# Zinc-Binding Target and Minibinder: Questions on Interface Mutations

The target is a zinc-binding domain-containing protein; the sequence shown may be one domain of it.

Target sequence: MQNSPKIDRTKWHKPTYLGHYDENASHYEGIRCYCKKCGLSFVFSAESQKNAFEVEHRYPGWLPTLCPMCSEQWERLKQDVIRFENLWESNHSQFASDQAFLKNWLASLQEAQKYGKKDFGSRICMLVKAIAHIQSSI

Starting binder, the first reference: SFDDLSEEEMERLFYEIVERMFQKGMSEEEIEKLLAEMAKKSGGGYTFQFPSKNRNKPQYYQFGAKSMEELYERFMEQ

Here is the predicted structure of the unmutated complex.
């Protein structure tokens, strides 16, 4: 496209074996991506690619995995997950017997797991066991 | 140790491992087969894309922390 940003390979992360552009490409072009969370397509713009590869030094084969909307949702959900972790660390014994707290935390982690940004499997397993223990004691 | 990595650090590690696979002489097809195989071993919390010149869509690979540790040990440790 006219006015597409030029590729400056001297600024790319090295090694550059993995990449979207062969040695003959001179300009970035938008890349159609699909969101891991919602499945909808979005465009990784040429301008965003130049920033990602030349300024942030992401590997030249990198692609975003979330659309802008789901990325925003992930940031909000991540804050909820951090809040649960902080509460848990502040009073372990109180929250370990609080079934409502554990169930809400588990639901947040199960949703967060779908975004593919962090692996919550170990904590999910812990919460499932903790909830089952409380339920067997009632 | 991998639990302490940020999401950006984990993404960089994934791509660093893949670059090492290419450096060791693996073909794109061999890498895709290995990544798919590793994704089956553990439920995926991490989602990564591997760009492919031969496809209309990137392929998503989902790994747990254990799969990432195994890949790191195989390709990044001496």

Every structure and binding effect described here is inferred by computation; none has been observed in an experiment.

## E8Q with E19D

Binder residues E8 and E19 both sit on helix 1. E8 forms a salt bridge with target R58, while E19 lies against target T16, Y17, L18 and Y59 and hydrogen-bonds to the backbone of Y17 and L18. Tell me whether E8Q and E19D together leave the binder predicted to bind better or worse than the reference.

Result: Better, by prediction, so both mutations enter the reference. Q8 gives up the salt bridge and only grazes R58. The shorter D19 keeps T16 and Y59 but loses its hydrogen bonds to the target backbone. These contacts do not explain the gain, and the pair leaves open which mutation provides it.

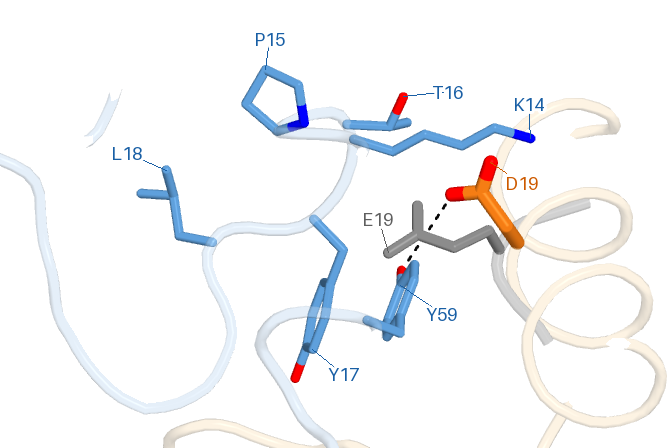
Close-up of E19D near target P15, T16, Y17, L18 and Y59, with the old side chain gray, the new one orange and the target's residues blue. Only one of the repeated predictions is pictured each time, with dashes for its possible hydrogen bonds; the text follows the consensus of the predictions, so the two can differ.

## E7W

Binder E7, on helix 1, hydrogen-bonds to target W74, lies against W74 and K117, and forms a salt bridge with K78, although target E75 is a like charge nearby. Would E7W disrupt predicted binding to the target?

Result: Yes, the model expects binding to be much weaker, and the reference keeps E7. W7 retains contact with K117 but loses W74 and the salt bridge with K78. The likely reason is charge: tryptophan is large and aromatic, but it cannot replace a carboxylate beside a lysine. A few new contacts elsewhere on helix 1 do not make up for this in the prediction.

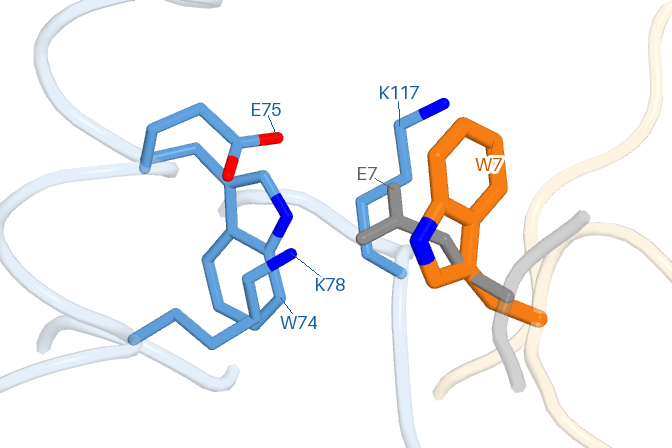
Close-up of E7W with target W74, E75, K78 and K117.

## E7H

The reference still has E7 on helix 1, linked to target W74, K78 and K117. Does E7H improve predicted complementarity at the interface?

Result: No, binding is predicted to worsen, and the mutation is not kept. H7 hydrogen-bonds to the backbone of target G116 and still touches K117, but the contacts with W74 and K78 are gone. Histidine is polar, yet it lacks glutamate's negative charge, which probably matters next to K78. New contacts elsewhere, including one from binder Q23 to target Y17, do not rescue the predicted result.

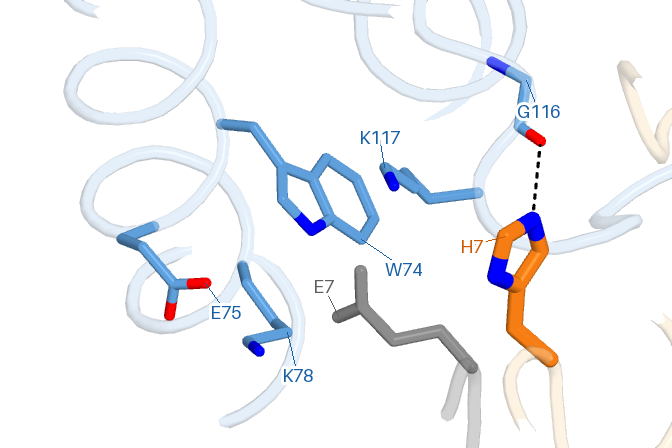
Close-up of E7H with target W74, E75, K78, G116 and K117.

## E11Y with N56S

Binder E11, on helix 1, forms salt bridges with target R58 and K117 and hydrogen-bonds to W62. Binder N56 is in a loop and has no steady target contact. Would the variant carrying E11Y and N56S be predicted to bind less well than the reference?

Result: Yes, much less well, and neither mutation is carried forward. Y11 lies against W62 but has no salt bridge to R58 or K117. S56 merely grazes target Y34. Nearby, E7 loses its contacts with W74 while gaining a salt bridge with K117. Tyrosine's lack of charge between two basic residues is a plausible cause, though the paired mutations prevent a firm assignment.

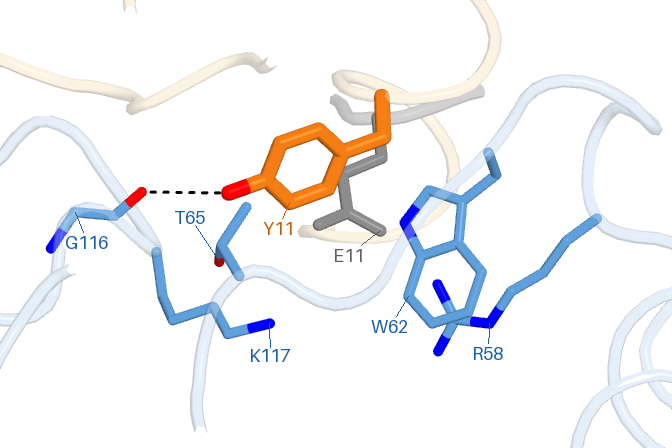
Close-up of E11Y with target R58, W62, T65, G116 and K117.

## E7H with T47N

E7H returns, now joined by T47N. Binder T47 is on strand 1, where it touches target K36 and G116 and pairs backbone to backbone with G116. Tell me whether this double variant is predicted to bind better or worse than the reference.

Result: Worse, by a large predicted margin, so E7 and T47 both stay. The model does not settle on a dependable arrangement for this complex, so there are no new contacts to interpret at either position. E7H alone is also predicted to be unfavorable, but how much T47N adds here cannot be separated out.

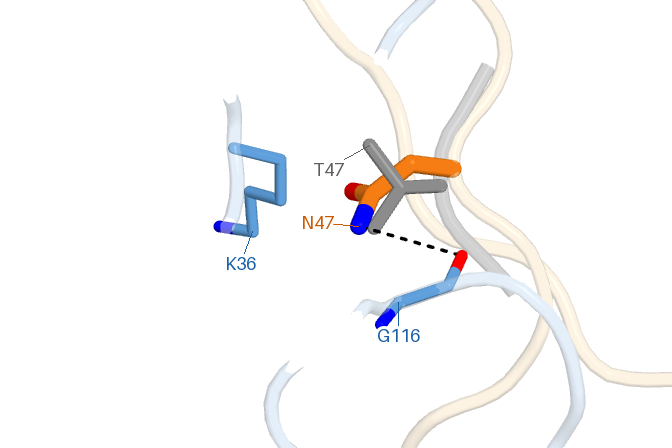
Close-up of T47N with target K36 and G116.

## Y15F with Q49M

Binder Y15, on helix 1, lies against target Y59 and W62. Binder Q49, on strand 1, touches L63 and T65. Would Y15F and Q49M together disrupt predicted binding?

Result: No, predicted binding looks about the same, and the reference is unchanged. F15 keeps Y59 and W62 and also meets G61, while M49 keeps L63 but loses T65. Phenylalanine preserves the aromatic ring, which may be what these neighbors chiefly need. Because two positions change at once, small opposing effects could be hidden.

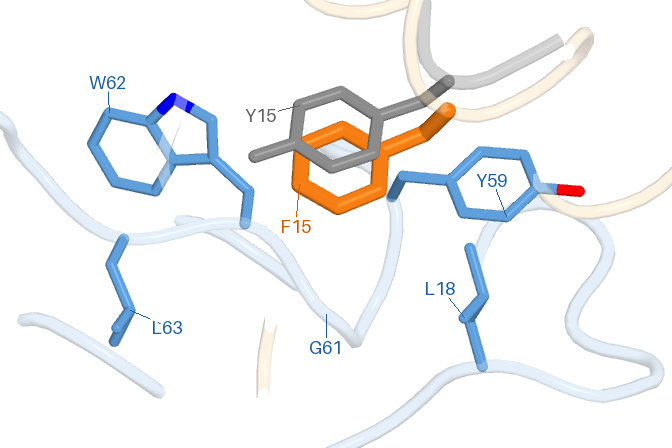
Close-up of Y15F with target L18, Y59, G61, W62 and L63.

## E7Q with G45Q

Here helix 1 residue E7 becomes its uncharged counterpart, and loop residue G45, which sits lightly near target Q113 and the G116 to D119 stretch, gains a long side chain. Does the pair improve predicted complementarity?

Result: No, binding is predicted to worsen greatly, and both mutations are dropped. Q7 still lies against W74 and K117 but loses its hydrogen bond to W74 and its salt bridge with K78. Q45 makes firmer contact with Q113 and D119. The missing charge at position 7 is a likely contributor, although G45Q may also do harm.

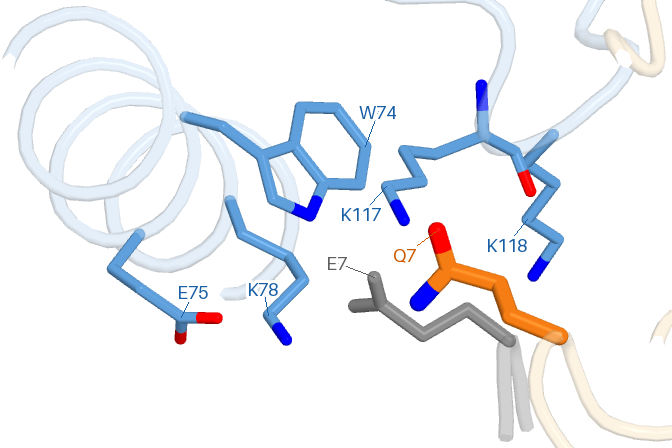
Close-up of E7Q with target W74, E75, K78, K117 and K118.

## E28M with T47N

Binder E28, on helix 2, lies at the edge of the interface and just reaches target Y17. T47, on strand 1, adjoins K36 and G116. Would the variant with E28M and T47N be predicted to bind less well than the reference?

Result: Yes, less well, and both original residues remain. M28 makes only slight contact with L18. N47 keeps every contact of T47 and adds a side-chain hydrogen bond to the backbone of G116. The local contacts therefore do not explain the predicted loss, nor do they show which mutation is responsible.

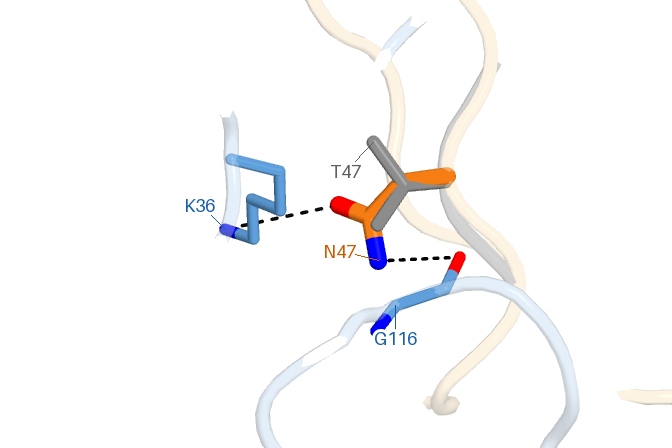
Close-up of T47N with target K36 and G116.

## Q49A

Binder Q49, on strand 1, touches target L63 and T65. Alanine shortens the side chain and removes its polar amide. Tell me whether Q49A is predicted to bind better or worse than the reference.

Result: Better, by prediction, and Q49A joins E8Q and E19D in the reference. A49 keeps L63 and gives up T65. Elsewhere, E11 comes to rest against W62, P58 reaches L63, and Q62 gains a hydrogen bond to K36. A small, nonpolar side chain probably suits the space beside L63, and this single mutation can take the predicted credit.

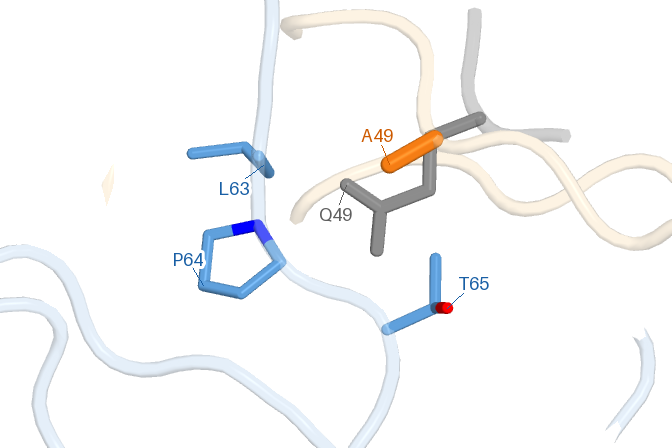
Close-up of Q49A with target L63, P64 and T65.

## E7G with P58E

E7G removes the whole side chain at position 7 of helix 1. P58E puts an acid in place of a loop proline that touches target L63. Would this pair disrupt predicted binding?

Result: Yes, the model expects weaker binding, and the reference keeps E7 and P58. G7 only skims K117, with nothing left for W74 or K78, and E58 has no steady target contact. Binder Y60 also loses its contacts with target Y34. Losing the negative charge near K78 fits the result, but P58E may share the blame.

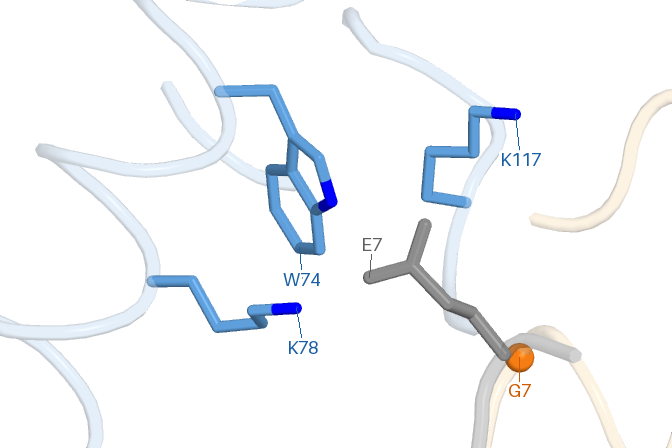
Close-up of E7G with target W74, K78 and K117.

## A49I with R55H

A49, on strand 1, now touches target L63. Binder R55, in a loop, hydrogen-bonds to the backbone of H20 and lies against Y21 and I31. Does changing them to A49I and R55H improve predicted complementarity?

Result: No, predicted binding is about unchanged, and neither mutation is kept. I49 holds L63 and regains T65, whereas H55 loses all steady target contact. The larger nonpolar side chain may offset what is lost at position 55, but the pair cannot show whether it does.

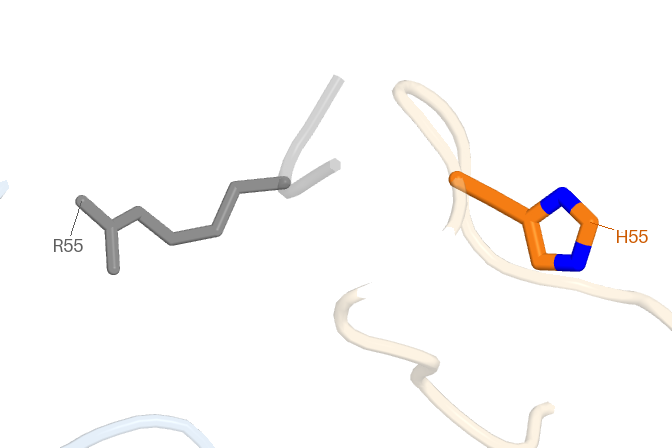
Close-up of R55H, with the old binder laid onto the new pose; no target residue is close enough to be drawn.

## A65N

Binder A65, on helix 3, touches target D119 and hydrogen-bonds to it through its own backbone. Would the A65N variant be predicted to bind less well than the reference?

Result: No, it is predicted to bind better, and A65N is carried forward. N65 keeps both contacts with D119. Elsewhere, binder D3 gains a backbone hydrogen bond to K118, P51 meets G19 and R55 meets H20, while E11 no longer rests against W62. A polar side chain may suit the surroundings of charged D119, although position 65 itself shows no new contact to confirm this.

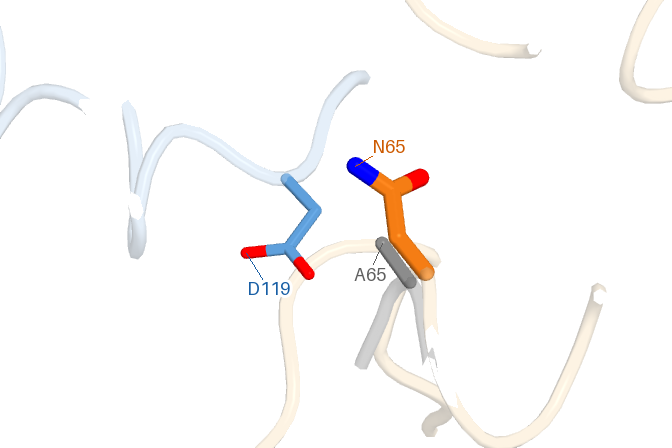
Close-up of A65N with target D119.

## Y15F

This time Y15F stands alone. In the reference, Y15 lies on helix 1 against target Y59, G61 and W62. Tell me whether removing its hydroxyl leaves predicted binding better or worse.

Result: Neither; predicted binding looks about equal, and Y15 stays. F15 touches the same three target residues. Small contact changes appear elsewhere, with some gained and some lost. The aromatic ring seems to do most of the work here, and the hydroxyl appears dispensable in the model.

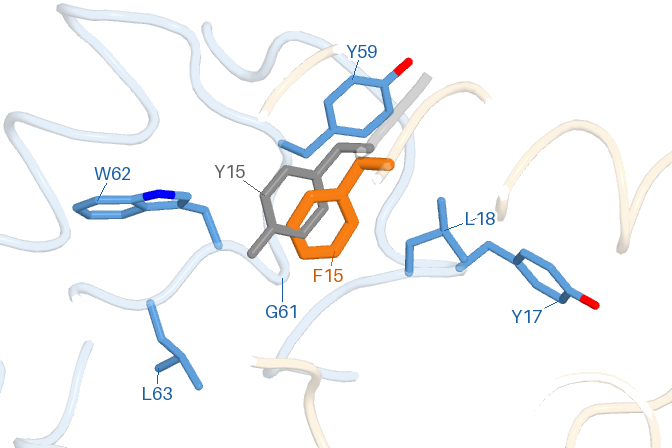
Close-up of Y15F with target Y17, L18, Y59, G61, W62 and L63.

## E7K

E7K reverses the charge at a helix 1 position that faces target W74, K78 and K117. Would it disrupt predicted binding?

Result: Yes, binding is predicted to be worse, and E7 remains. K7 still touches K117, but now as a like charge, and its contacts with W74 and K78 disappear. E11 also loses its salt bridge with K117. Placing a positive side chain among target lysines is the probable problem, and new contacts on the binder's strands do not compensate in the prediction.

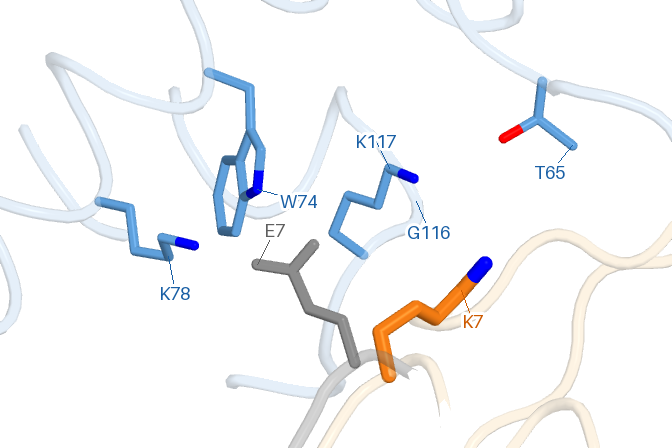
Close-up of E7K with target T65, W74, K78, G116 and K117.

## N56D

In the current reference, loop residue N56 touches target R32 and hydrogen-bonds to its backbone. Does N56D improve predicted complementarity?

Result: No, predicted binding is about unchanged, and N56 stays. D56 has no steady target contact, so even a new negative charge does not secure R32 in the model. E7 also loses its contacts with K78 and K117 in this pose, while D19 gains a hydrogen bond to the backbone of Y17. The contact at position 56 appears expendable.

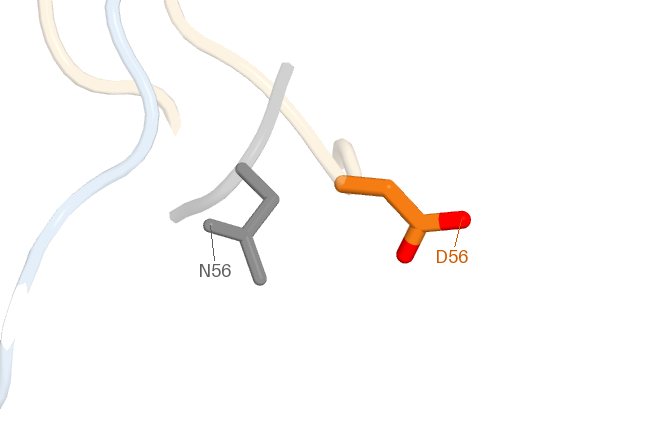
Close-up of N56D, with the old binder laid onto the new pose; no target residue is close enough to be drawn.

## R12D with M38E

Binder R12, on helix 1, hydrogen-bonds to target H13. M38, on helix 2, has no steady target contact. Would the variant with R12D and M38E be predicted to bind less well than the reference?

Result: No, it is predicted to bind better, and both mutations join the reference. D12 exchanges H13 for Y59, while E38 remains without steady contact. Q8 gains a hydrogen bond to the backbone of E56 and contact with R58. Both mutations make the binder more negative, but the contacts do not show why that would help, or which one matters.

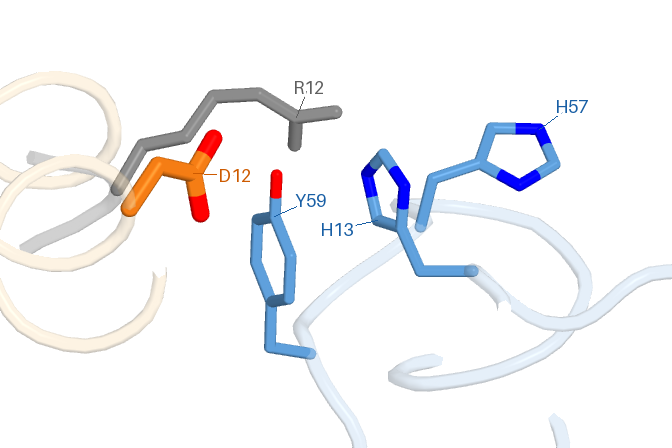
Close-up of R12D with target H13, H57 and Y59.

## Q8S with E16Q

Both residues are on helix 1. Q8 hydrogen-bonds to the backbone of target E56 and touches R58; E16 touches Y59 and hydrogen-bonds to it. Tell me whether Q8S and E16Q together are predicted to bind better or worse than the reference.

Result: Neither; predicted binding is about equal, and the reference stands. The shorter S8 loses the hydrogen bond and only grazes R58, whereas Q16 keeps both contacts with Y59. Glutamine's reach at position 8 therefore seems helpful to the contacts but not decisive, and negative charge at position 16 seems unnecessary in this pairing.

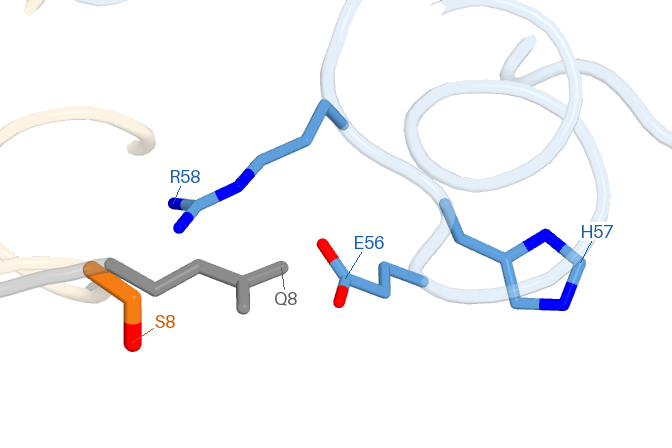
Close-up of Q8S with target E56, H57 and R58.

## The final design

The overall best by prediction carries E8Q, R12D, E19D, M38E, Q49A and A65N, and is predicted to bind far better than the starting binder.

Final binder: SFDDLSEQEMEDLFYEIVDRMFQKGMSEEEIEKLLAEEAKKSGGGYTFAFPSKNRNKPQYYQFGNKSMEELYERFMEQ

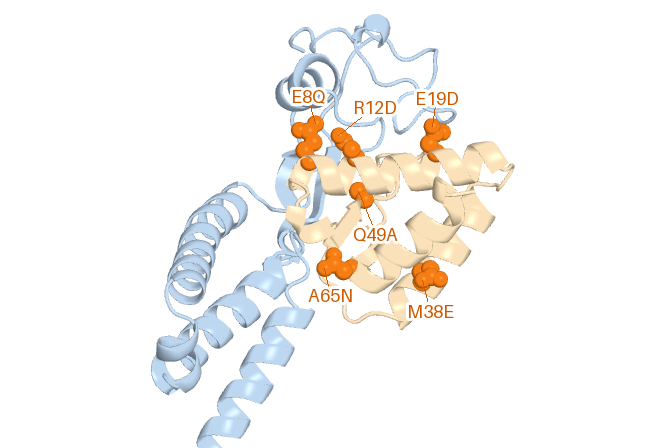
The whole final complex, with the target pale blue, the binder pale orange and the side chains that differ from the start shown as orange spheres.

## What this target wants from a binder

The predictions favor a helix 1 that matches charge with charge and ring with ring. Position 7 gives the clearest lesson: glutamate serves target W74, K78 and K117, and every replacement tried is predicted to be worse, whether aromatic, neutral, absent or positive. Position 11 also appears to favor glutamate, which reaches R58, K117 and W62, though its one replacement came with a second mutation. Position 15 needs an aromatic ring against Y59 and W62; tyrosine and phenylalanine look interchangeable.

On strand 1, position 49 favors a small, nonpolar side chain beside L63. Alanine improves the prediction, while larger nonpolar residues, tested only in pairs, bring no clear gain. Threonine at position 47 is the safer choice near K36 and G116, but asparagine was never tested alone. At position 65, asparagine is favored over alanine near D119.

Other contacts look more forgiving. Position 56 can lose its hold on R32 without a predicted penalty, and changes at positions 8 and 16 are tolerated together. The gains that accompany E8Q with E19D, and R12D with M38E, belong to the pairs.

What to avoid, above all, is removing or reversing the negative charge that faces K78 and K117. Nor should a new contact be taken as proof of improvement: several variants gain contacts and are still predicted to bind worse.